# Fitting a helical minibinder to a CpXC domain

A binder that covers exposed hydrophobic side chains must also accommodate the charges and backbone groups around them. This was the problem posed by a site of strands and loops on a CpXC domain-containing protein from Bacteroidota.

Target sequence: MNDFLCPKCKGHLRAGDNIIFKVKNSEKQSALMLLNPQIGNYSSVKHPSFEIKEGEFVEFFCPLCNASLKSDIHKNLALVLMKDEEEKSFAVYFSQIAGEHSTYETDGDAVHATGEDAGRYTYFKVGEKFKKYF

Starting 64-residue minibinder: NVRARLEELIREARENGRMDRDLLNFFYRFYEINKGREDAREVFEEFAEPMLQIFEVLIERMRQ

Folding the sequences together gives this model.
């Protein structure tokens, strides 16, 4: 099973079958939110009192050190680090727009795009940025 | 004592069938990263309610 790490503190974000994030909605309310560690599975778990509307920009933060996970390649994309079962390292970018299904994983050489909205964030240079995370 | 408060919340979750070992381990990772902060007490107190909320959600889903 893949594990996920904060780019800043390198803390492990997976708890069992869930990735834990701290999130803020557009009204600046904060909560923890669970995402599925399987790339391309966009199911999520949150408390019913925390509201997210489709199309809303949801800010993602490391729940451990509170660092912003906003990527440096696009304002709508968050960044996390990933290690697969063979300990191979990847950078994973995903949309912070609620309901938008786009995920981009790269090992520094190639980018694999997943999700029905993957065409929305087209060409970007991830190779140079990959080296500074690893 | 913030550590004692957090362990009390975890004990209550365990006694009520709300314990998840993976979430407990995550909680201790949170503690280790933040325990040396000057504002650690406020950070832990702010974190407790969101964490309990997620425990409740996961426990309810396990009952389905």
């Amino acid at each position: 099973m893949n594990d996920f790490l904060c780019p800043k503190c390198k803390g492990h974000l997976r708890a069992g079958d869930n990735i834990i994030f701290k999130v803020k909605n557009s009204e600046k309310q904060s909560a923890l939110m669970l995402l599925n560690p399987q790339i391309g599975n966009y199911s999520s778990v949150k408390h019913p009192s925390f509201e997210i509307k489709e199309g809303e920009f949801v800010e993602f933060f490391c729940p451990l050190c509170n660092a912003s996970l906003k990527s440096d390649i696009h304002k709508n994309l968050a960044l996390v680090l990933m290690k697969d079962e063979e300990e191979k390292s990847f950078a994973v970018y995903f949309s912070q727009i609620a309901g938008e299904h786009s995920t981009y994983e790269t090992d520094g050489d190639a980018v694999h795009a997943t999700g029905e909205d993957a065409g929305r964030y087209t060409y970007f240079k991830v190779g140079e940025k990959f080296k500074k995370y690893f | 004592n913030v550590r004692a408060r957090l362990e009390e919340l975890i004990r209550e979750a365990r006694e009520n069938g709300r314990m998840d070992r993976d979430l407990l381990n995550f909680f201790y990772r949170f503690y280790e990263i933040n325990k040396g902060r000057e504002d650690a007490r406020e950070v832990f107190e702010e974190f407790a309610e969101p964490m309990l909320q997620i425990f409740e959600v996961l426990i309810e889903r396990m009952r389905q």

Binder helix 2 lay against the target loops around Ala15 and Leu64, while helix 3 crossed the target strand bearing Leu32 and Leu34 and reached the His47 loop. Each round introduced mutations into the template, the best design up to that point. All structures and changes in binding were computed, and none was confirmed by measurement.

## Helix 2 and the target loops

Round 1 introduced M19E/D22H, which, per the model, probably left affinity about the same. Binder position 19 made no steady contact as either residue, and His22 rested on target Ala15 and Gly16 as Asp22 had. The carboxylate therefore seemed dispensable. The template was unchanged.

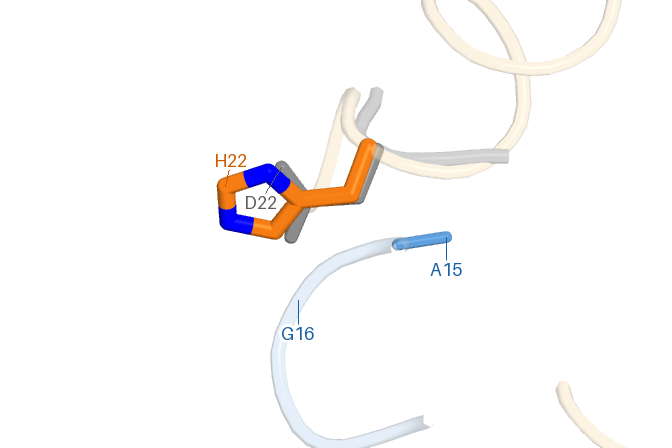
D22H beside target Ala15 and Gly16, with the old side chain gray, the new one orange and target residues blue. Each close-up shows one of several predicted models, with close polar atoms joined by dashes; the discussion ignores those that don't recur across predictions.

In round 2, D22E/R29N ranked below the template for predicted binding. The longer Glu22 formed a salt bridge with target Arg14, but Asn29 lost the hydrogen bonds that Arg29 had made to the backbone of target His12 and Arg14. Losing arginine's reach may have cost more than the new charge pair supplied.

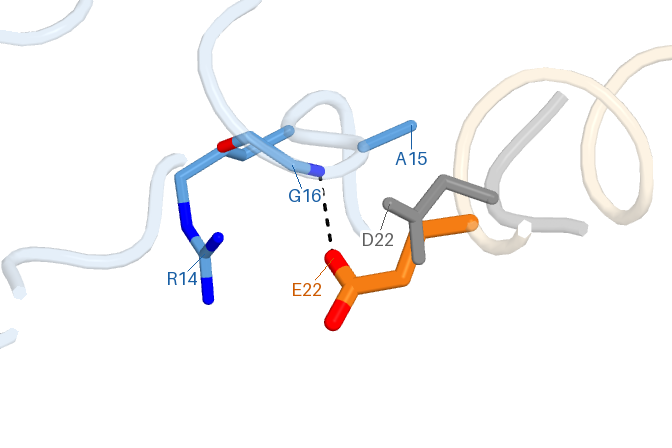
D22E with target Arg14, Ala15 and Gly16.

With D22Q/F26A in round 3, the complex was expected to form far less readily. The variant could not be placed reliably on the target. In the template, Phe26 had joined target Leu13, Ile20, Pro63 and Leu64 in a hydrophobic cluster, which alanine's methyl group probably could not span.

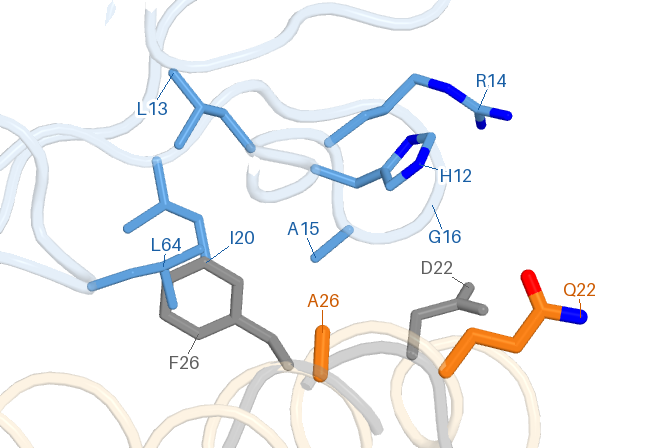
D22Q/F26A laid onto the template's pose, near target Leu13, Ala15, Gly16, Ile20 and Leu64.

Round 4 tested F26Y/R29A, and the model indicated much lower affinity. Again, no dependable binding geometry emerged. Placing a hydroxyl in the hydrophobic cluster and removing the backbone hydrogen bonds made by binder Arg29 were both plausible causes.

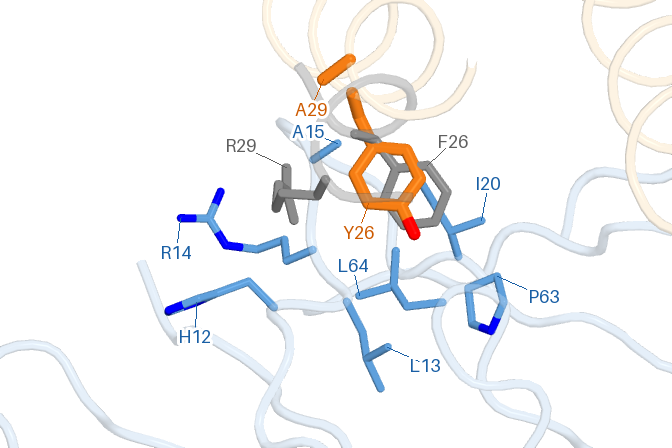
F26Y/R29A with target His12, Leu13, Arg14, Ile20, Pro63 and Leu64.

## The Leu32 strand and its flanking loops

Benchmarked against the template, A48L/P50Q ranked higher for predicted binding in round 5. Pro50 had touched only target Leu32, whereas Gln50 also met Ala31 and hydrogen-bonded to Ser30. Nearby, binder Glu46 gained a salt bridge with target Lys22. Removing proline may also have steadied helix 3, and Leu48, without a lasting target contact, could have helped indirectly. This variant became the template.

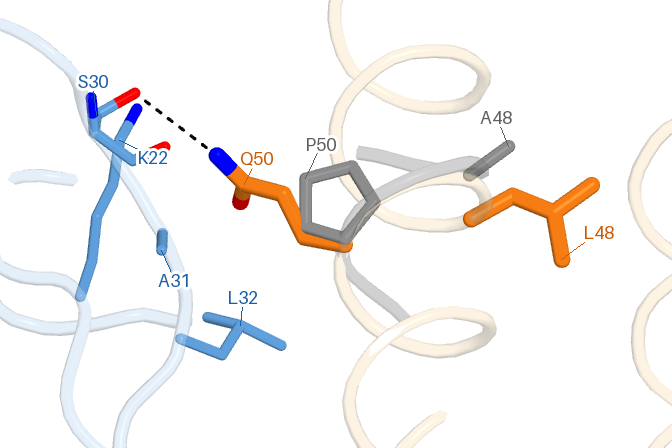
A48L/P50Q with target Lys22, Ser30, Ala31 and Leu32.

When the binder carried D22Q/F30Q/V57W in round 6, the complex was predicted to form far less readily. Gln22 kept a hydrogen bond to the backbone of target Gly16. Gln30 still touched target Leu64, but a polar amide is generally a poorer partner for leucine than a phenyl ring. Trp57 traded target Val45 for Pro48, and binder Leu58 parted from target Leu34, suggesting that the added bulk disturbed helix 3.

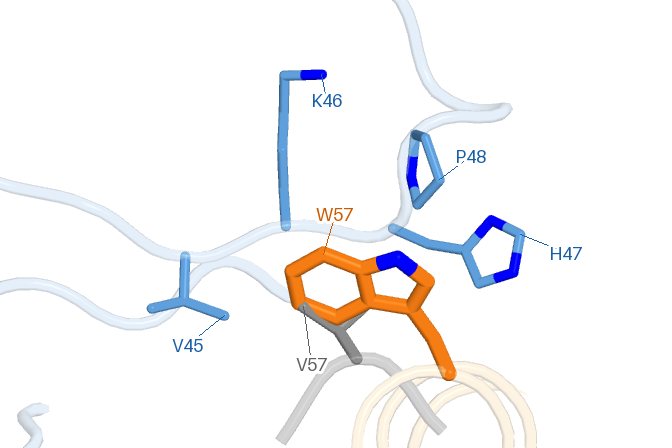
V57W beside target Val45, Lys46, His47 and Pro48.

Round 7 brought E12L/D22N/R41E, which, according to the model, probably raised affinity. Asn22 kept contact with target Ala15 but lost Gly16, and binder positions 12 and 41 stayed clear of the target. Binder Leu23 and Phe47 gained contacts with target Ala15 and Leu32, respectively, while Arg29 lost its bond to target Arg14. These mixed changes did not clearly explain the gain. All three mutations were carried forward.

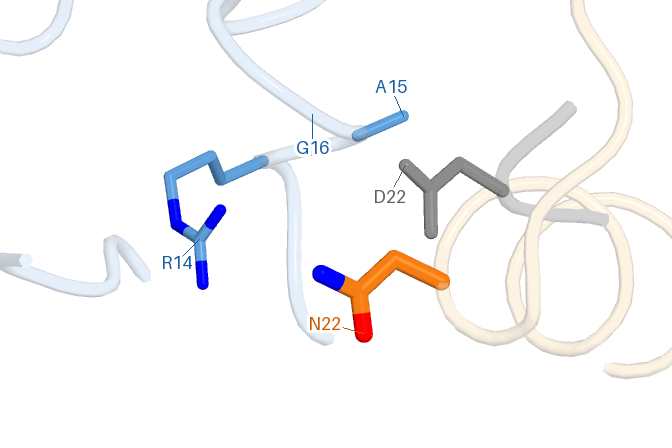
D22N with target Arg14, Ala15 and Gly16.

In round 8, F26L/Q50V ranked far below the template for computed binding. Leu26 reached target Ile20 and Leu64 but no longer Leu13 or Pro63. Val50 retained target Leu32 but could not reproduce glutamine's hydrogen bonds to Ser30. Hydrophobic character alone apparently did not replace the lost shape and polar bonding.

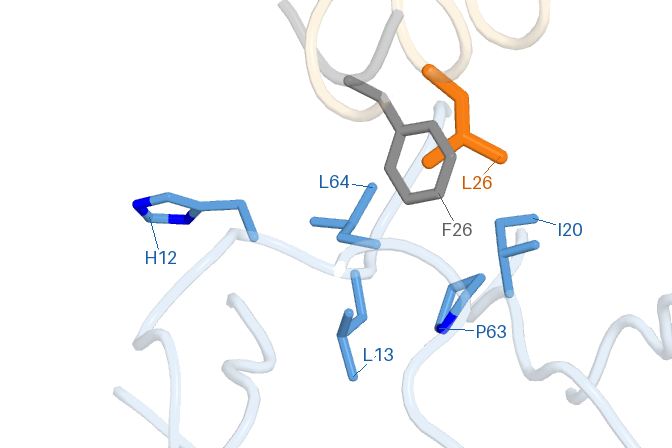
F26L among target His12, Leu13, Ile20, Pro63 and Leu64.

Given N22P/N34A in round 9, the binder was expected to associate much less readily. Pro22 touched target Ala15 and Gly16, although proline can strain a helix. Ala34 lost asparagine's hydrogen bond to the backbone of target Leu64. Either change could have loosened helix 2.

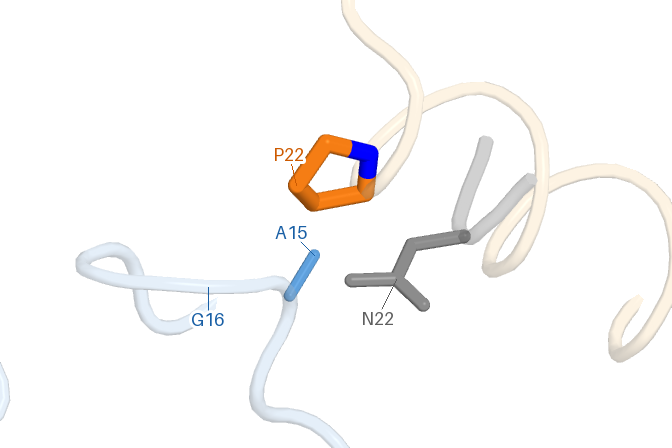
N22P near target Ala15 and Gly16, with the old binder laid onto the new pose.

Round 10 tested R3E/N22H, and modelled affinity was essentially unaltered. Binder position 3 remained away from the interface, while His22 exchanged contact with target Ala15 for a hydrogen bond to Arg14. As in round 2, engaging that arginine came with no net benefit, and the template was retained.

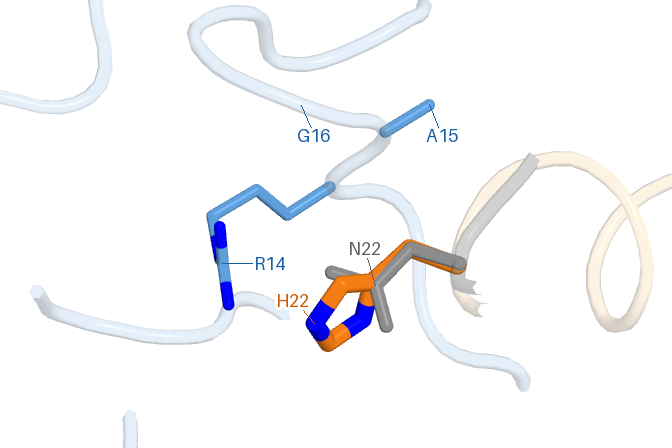
N22H with target Arg14, Ala15 and Gly16.

## Helix 3 from target Ser30 to His47

Compared with the template, Q50I/V57F ranked lower for predicted binding in round 11. Ile50 still covered target Ala31 and Leu32, but the hydrogen bonds to Ser30 disappeared, as did the salt bridge from binder Glu46 to target Lys22. Phe57, like tryptophan earlier, met target His47 and Pro48 at the expense of Val45, perhaps fitting that loop less well than valine.

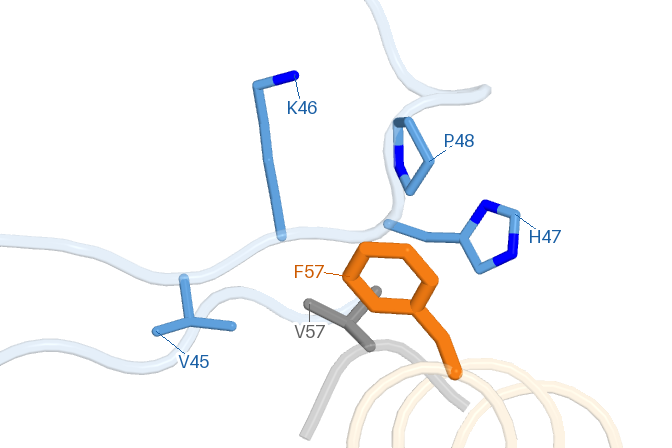
V57F beside target Val45, Lys46, His47 and Pro48.

With E46H/V57R in round 12, complex formation was predicted to be far less favorable. His46 gave up the salt bridge with target Lys22 and only grazed Ser30, to which binder Gln50 also stopped bonding. Arg57 kept target Val45 but lost His47. Disruption of this polar network was a likely contributor, though the mutations were not tested separately.

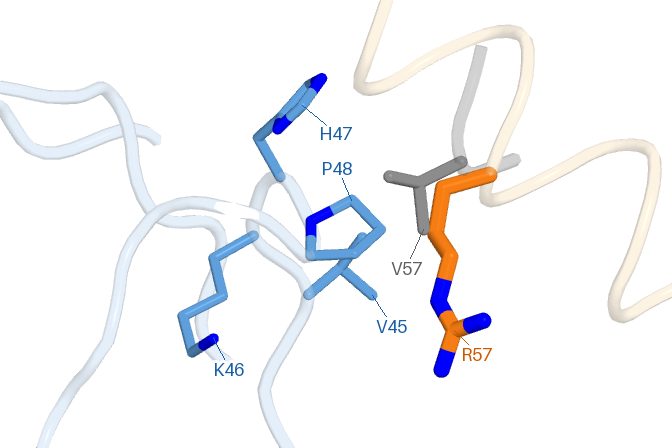
V57R beside target Val45, Lys46, His47 and Pro48.

## The hydrophobic center and its surroundings

Round 13 introduced F26W/I33S, which the model suggested would greatly lower affinity. Trp26 touched target Ala15 and Ile20 but left Leu13, Pro63 and Leu64, as though the indole were too large for phenylalanine's place. Ser33 lost isoleucine's contacts with target Cys9, Leu64 and Cys65, so both mutations withdrew packing from the same loop.

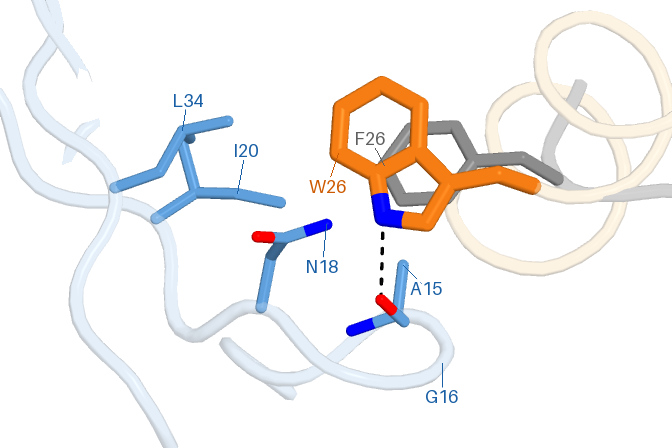
F26W with target Ala15, Gly16, Asn18, Ile20 and Leu34, the old binder laid onto the new pose.

In round 14, D20F/F44I ranked far above the template for predicted binding. Asp20 had only brushed target Ala15 and Gly16, and neither new side chain held a steady target contact. Elsewhere, binder Asn22 and Phe26 regained target Gly16 and Ala15, respectively, and Arg29 recovered its bond to the backbone of target Arg14. Altered packing within the binder may have seated helix 2 better, but the contacts alone did not explain so large a gain. The variant became the template.

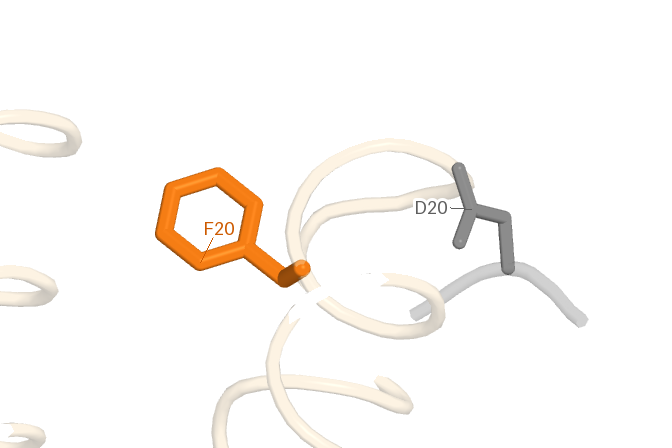
D20F, with the old binder laid onto the new pose and no target residue near enough to draw.

When the binder underwent F26Y/F30P/M51G in round 15, the complex was expected to form far less readily. Tyr26 kept all of phenylalanine's partners and Pro30 still touched target Leu64, while Gly51 scarcely reached target Leu32, which methionine had covered. Proline and glycine both tend to destabilize helices, and burying a hydroxyl is costly, so similar contacts may have concealed a poorer structure.

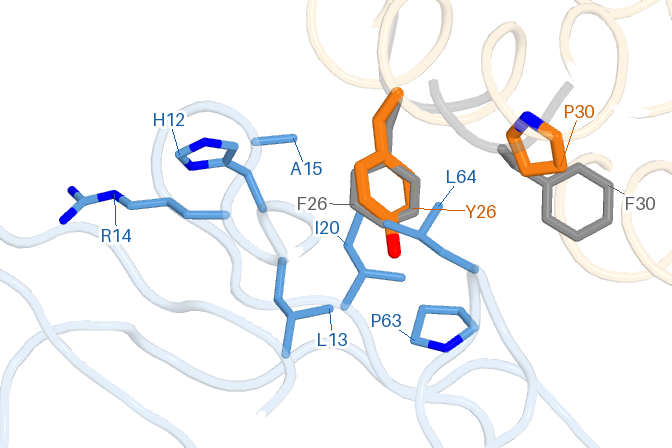
F26Y/F30P with target residues including Leu13, Ala15, Ile20, Pro63 and Leu64.

Round 16 combined F30Y/Q50F/V57L, which, per the model, probably reduced affinity. Tyr30 added contact with target Pro63, and Leu57 exchanged target Val45 for Lys46. Phe50 lay over target Ser30 without hydrogen-bonding, while binder Glu46 and Glu56 lost their polar links to target Lys22 and His47. The extra nonpolar surface apparently did not compensate.

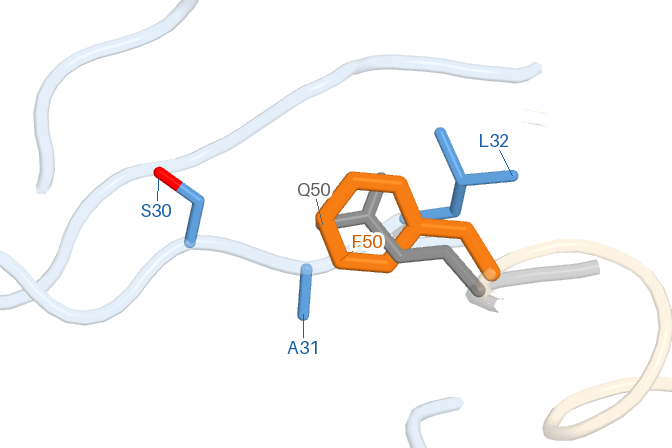
Q50F with target Ser30, Ala31 and Leu32.

Set against the template, F30L/F47I ranked lower for computed binding in round 17. Leu30 touched target Pro63 as well as Leu64, but Ile47 no longer bridged target Leu32 and Pro63 as the aromatic ring had. Binder Arg29 and Asn34 also lost hydrogen bonds to the target backbone, suggesting that the smaller side chains changed how helix 2 sat.

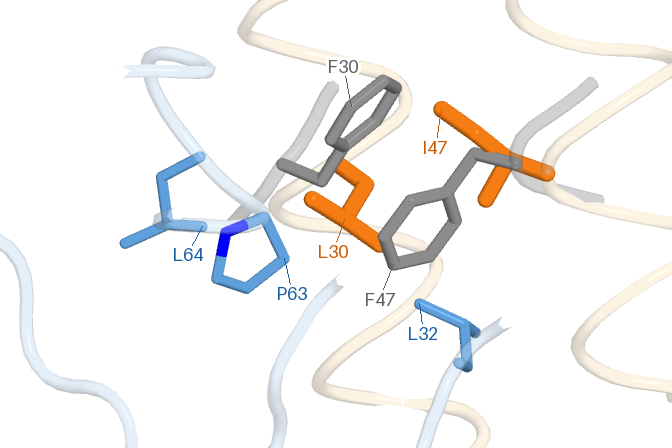
F30L/F47I with target Leu32, Pro63 and Leu64.

## The interface as a whole

The best design was the round 14 template, carrying E12L/D20F/D22N/R41E/F44I/A48L/P50Q. It was predicted to bind far better than the starting design, with a confidently modelled interface.

Final sequence: NVRARLEELIRLARENGRMFRNLLNFFYRFYEINKGREDAEEVIEEFLEQMLQIFEVLIERMRQ

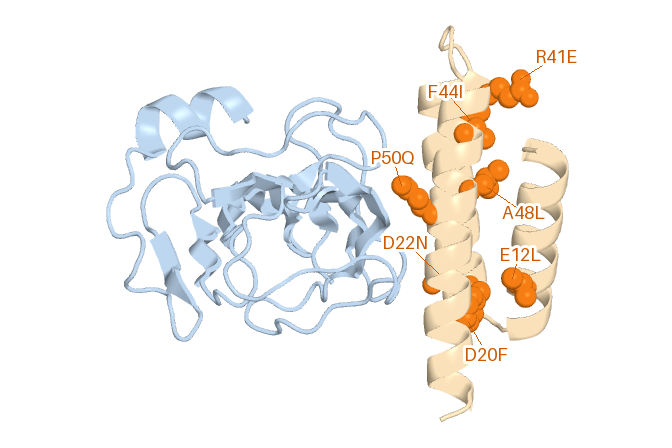
The final complex, with the target pale blue, the binder pale orange and side chains that differ from the start as orange spheres.

Because mutations always came in groups, preferences at single positions remained inferences. The predictions favored a hydrophobic center, with binder Phe26 among target Leu13, Ile20, Pro63 and Leu64, Phe30 and Ile33 against target Leu64, and Phe47, Met51 and Ile54 over target Leu32. Around it they favored matched polar groups: Arg29 and Asn34 for the target's loop backbones, Glu46 for target Lys22, and Gln50 for target Ser30. Binder position 22 accepted aspartate, asparagine or histidine, and the largest predicted gain came from residues outside direct contact. The changes to avoid, by these predictions, were replacing Phe26, enlarging Val57, making position 50 nonpolar, stripping the other polar anchors, and introducing proline or glycine into the binding helices.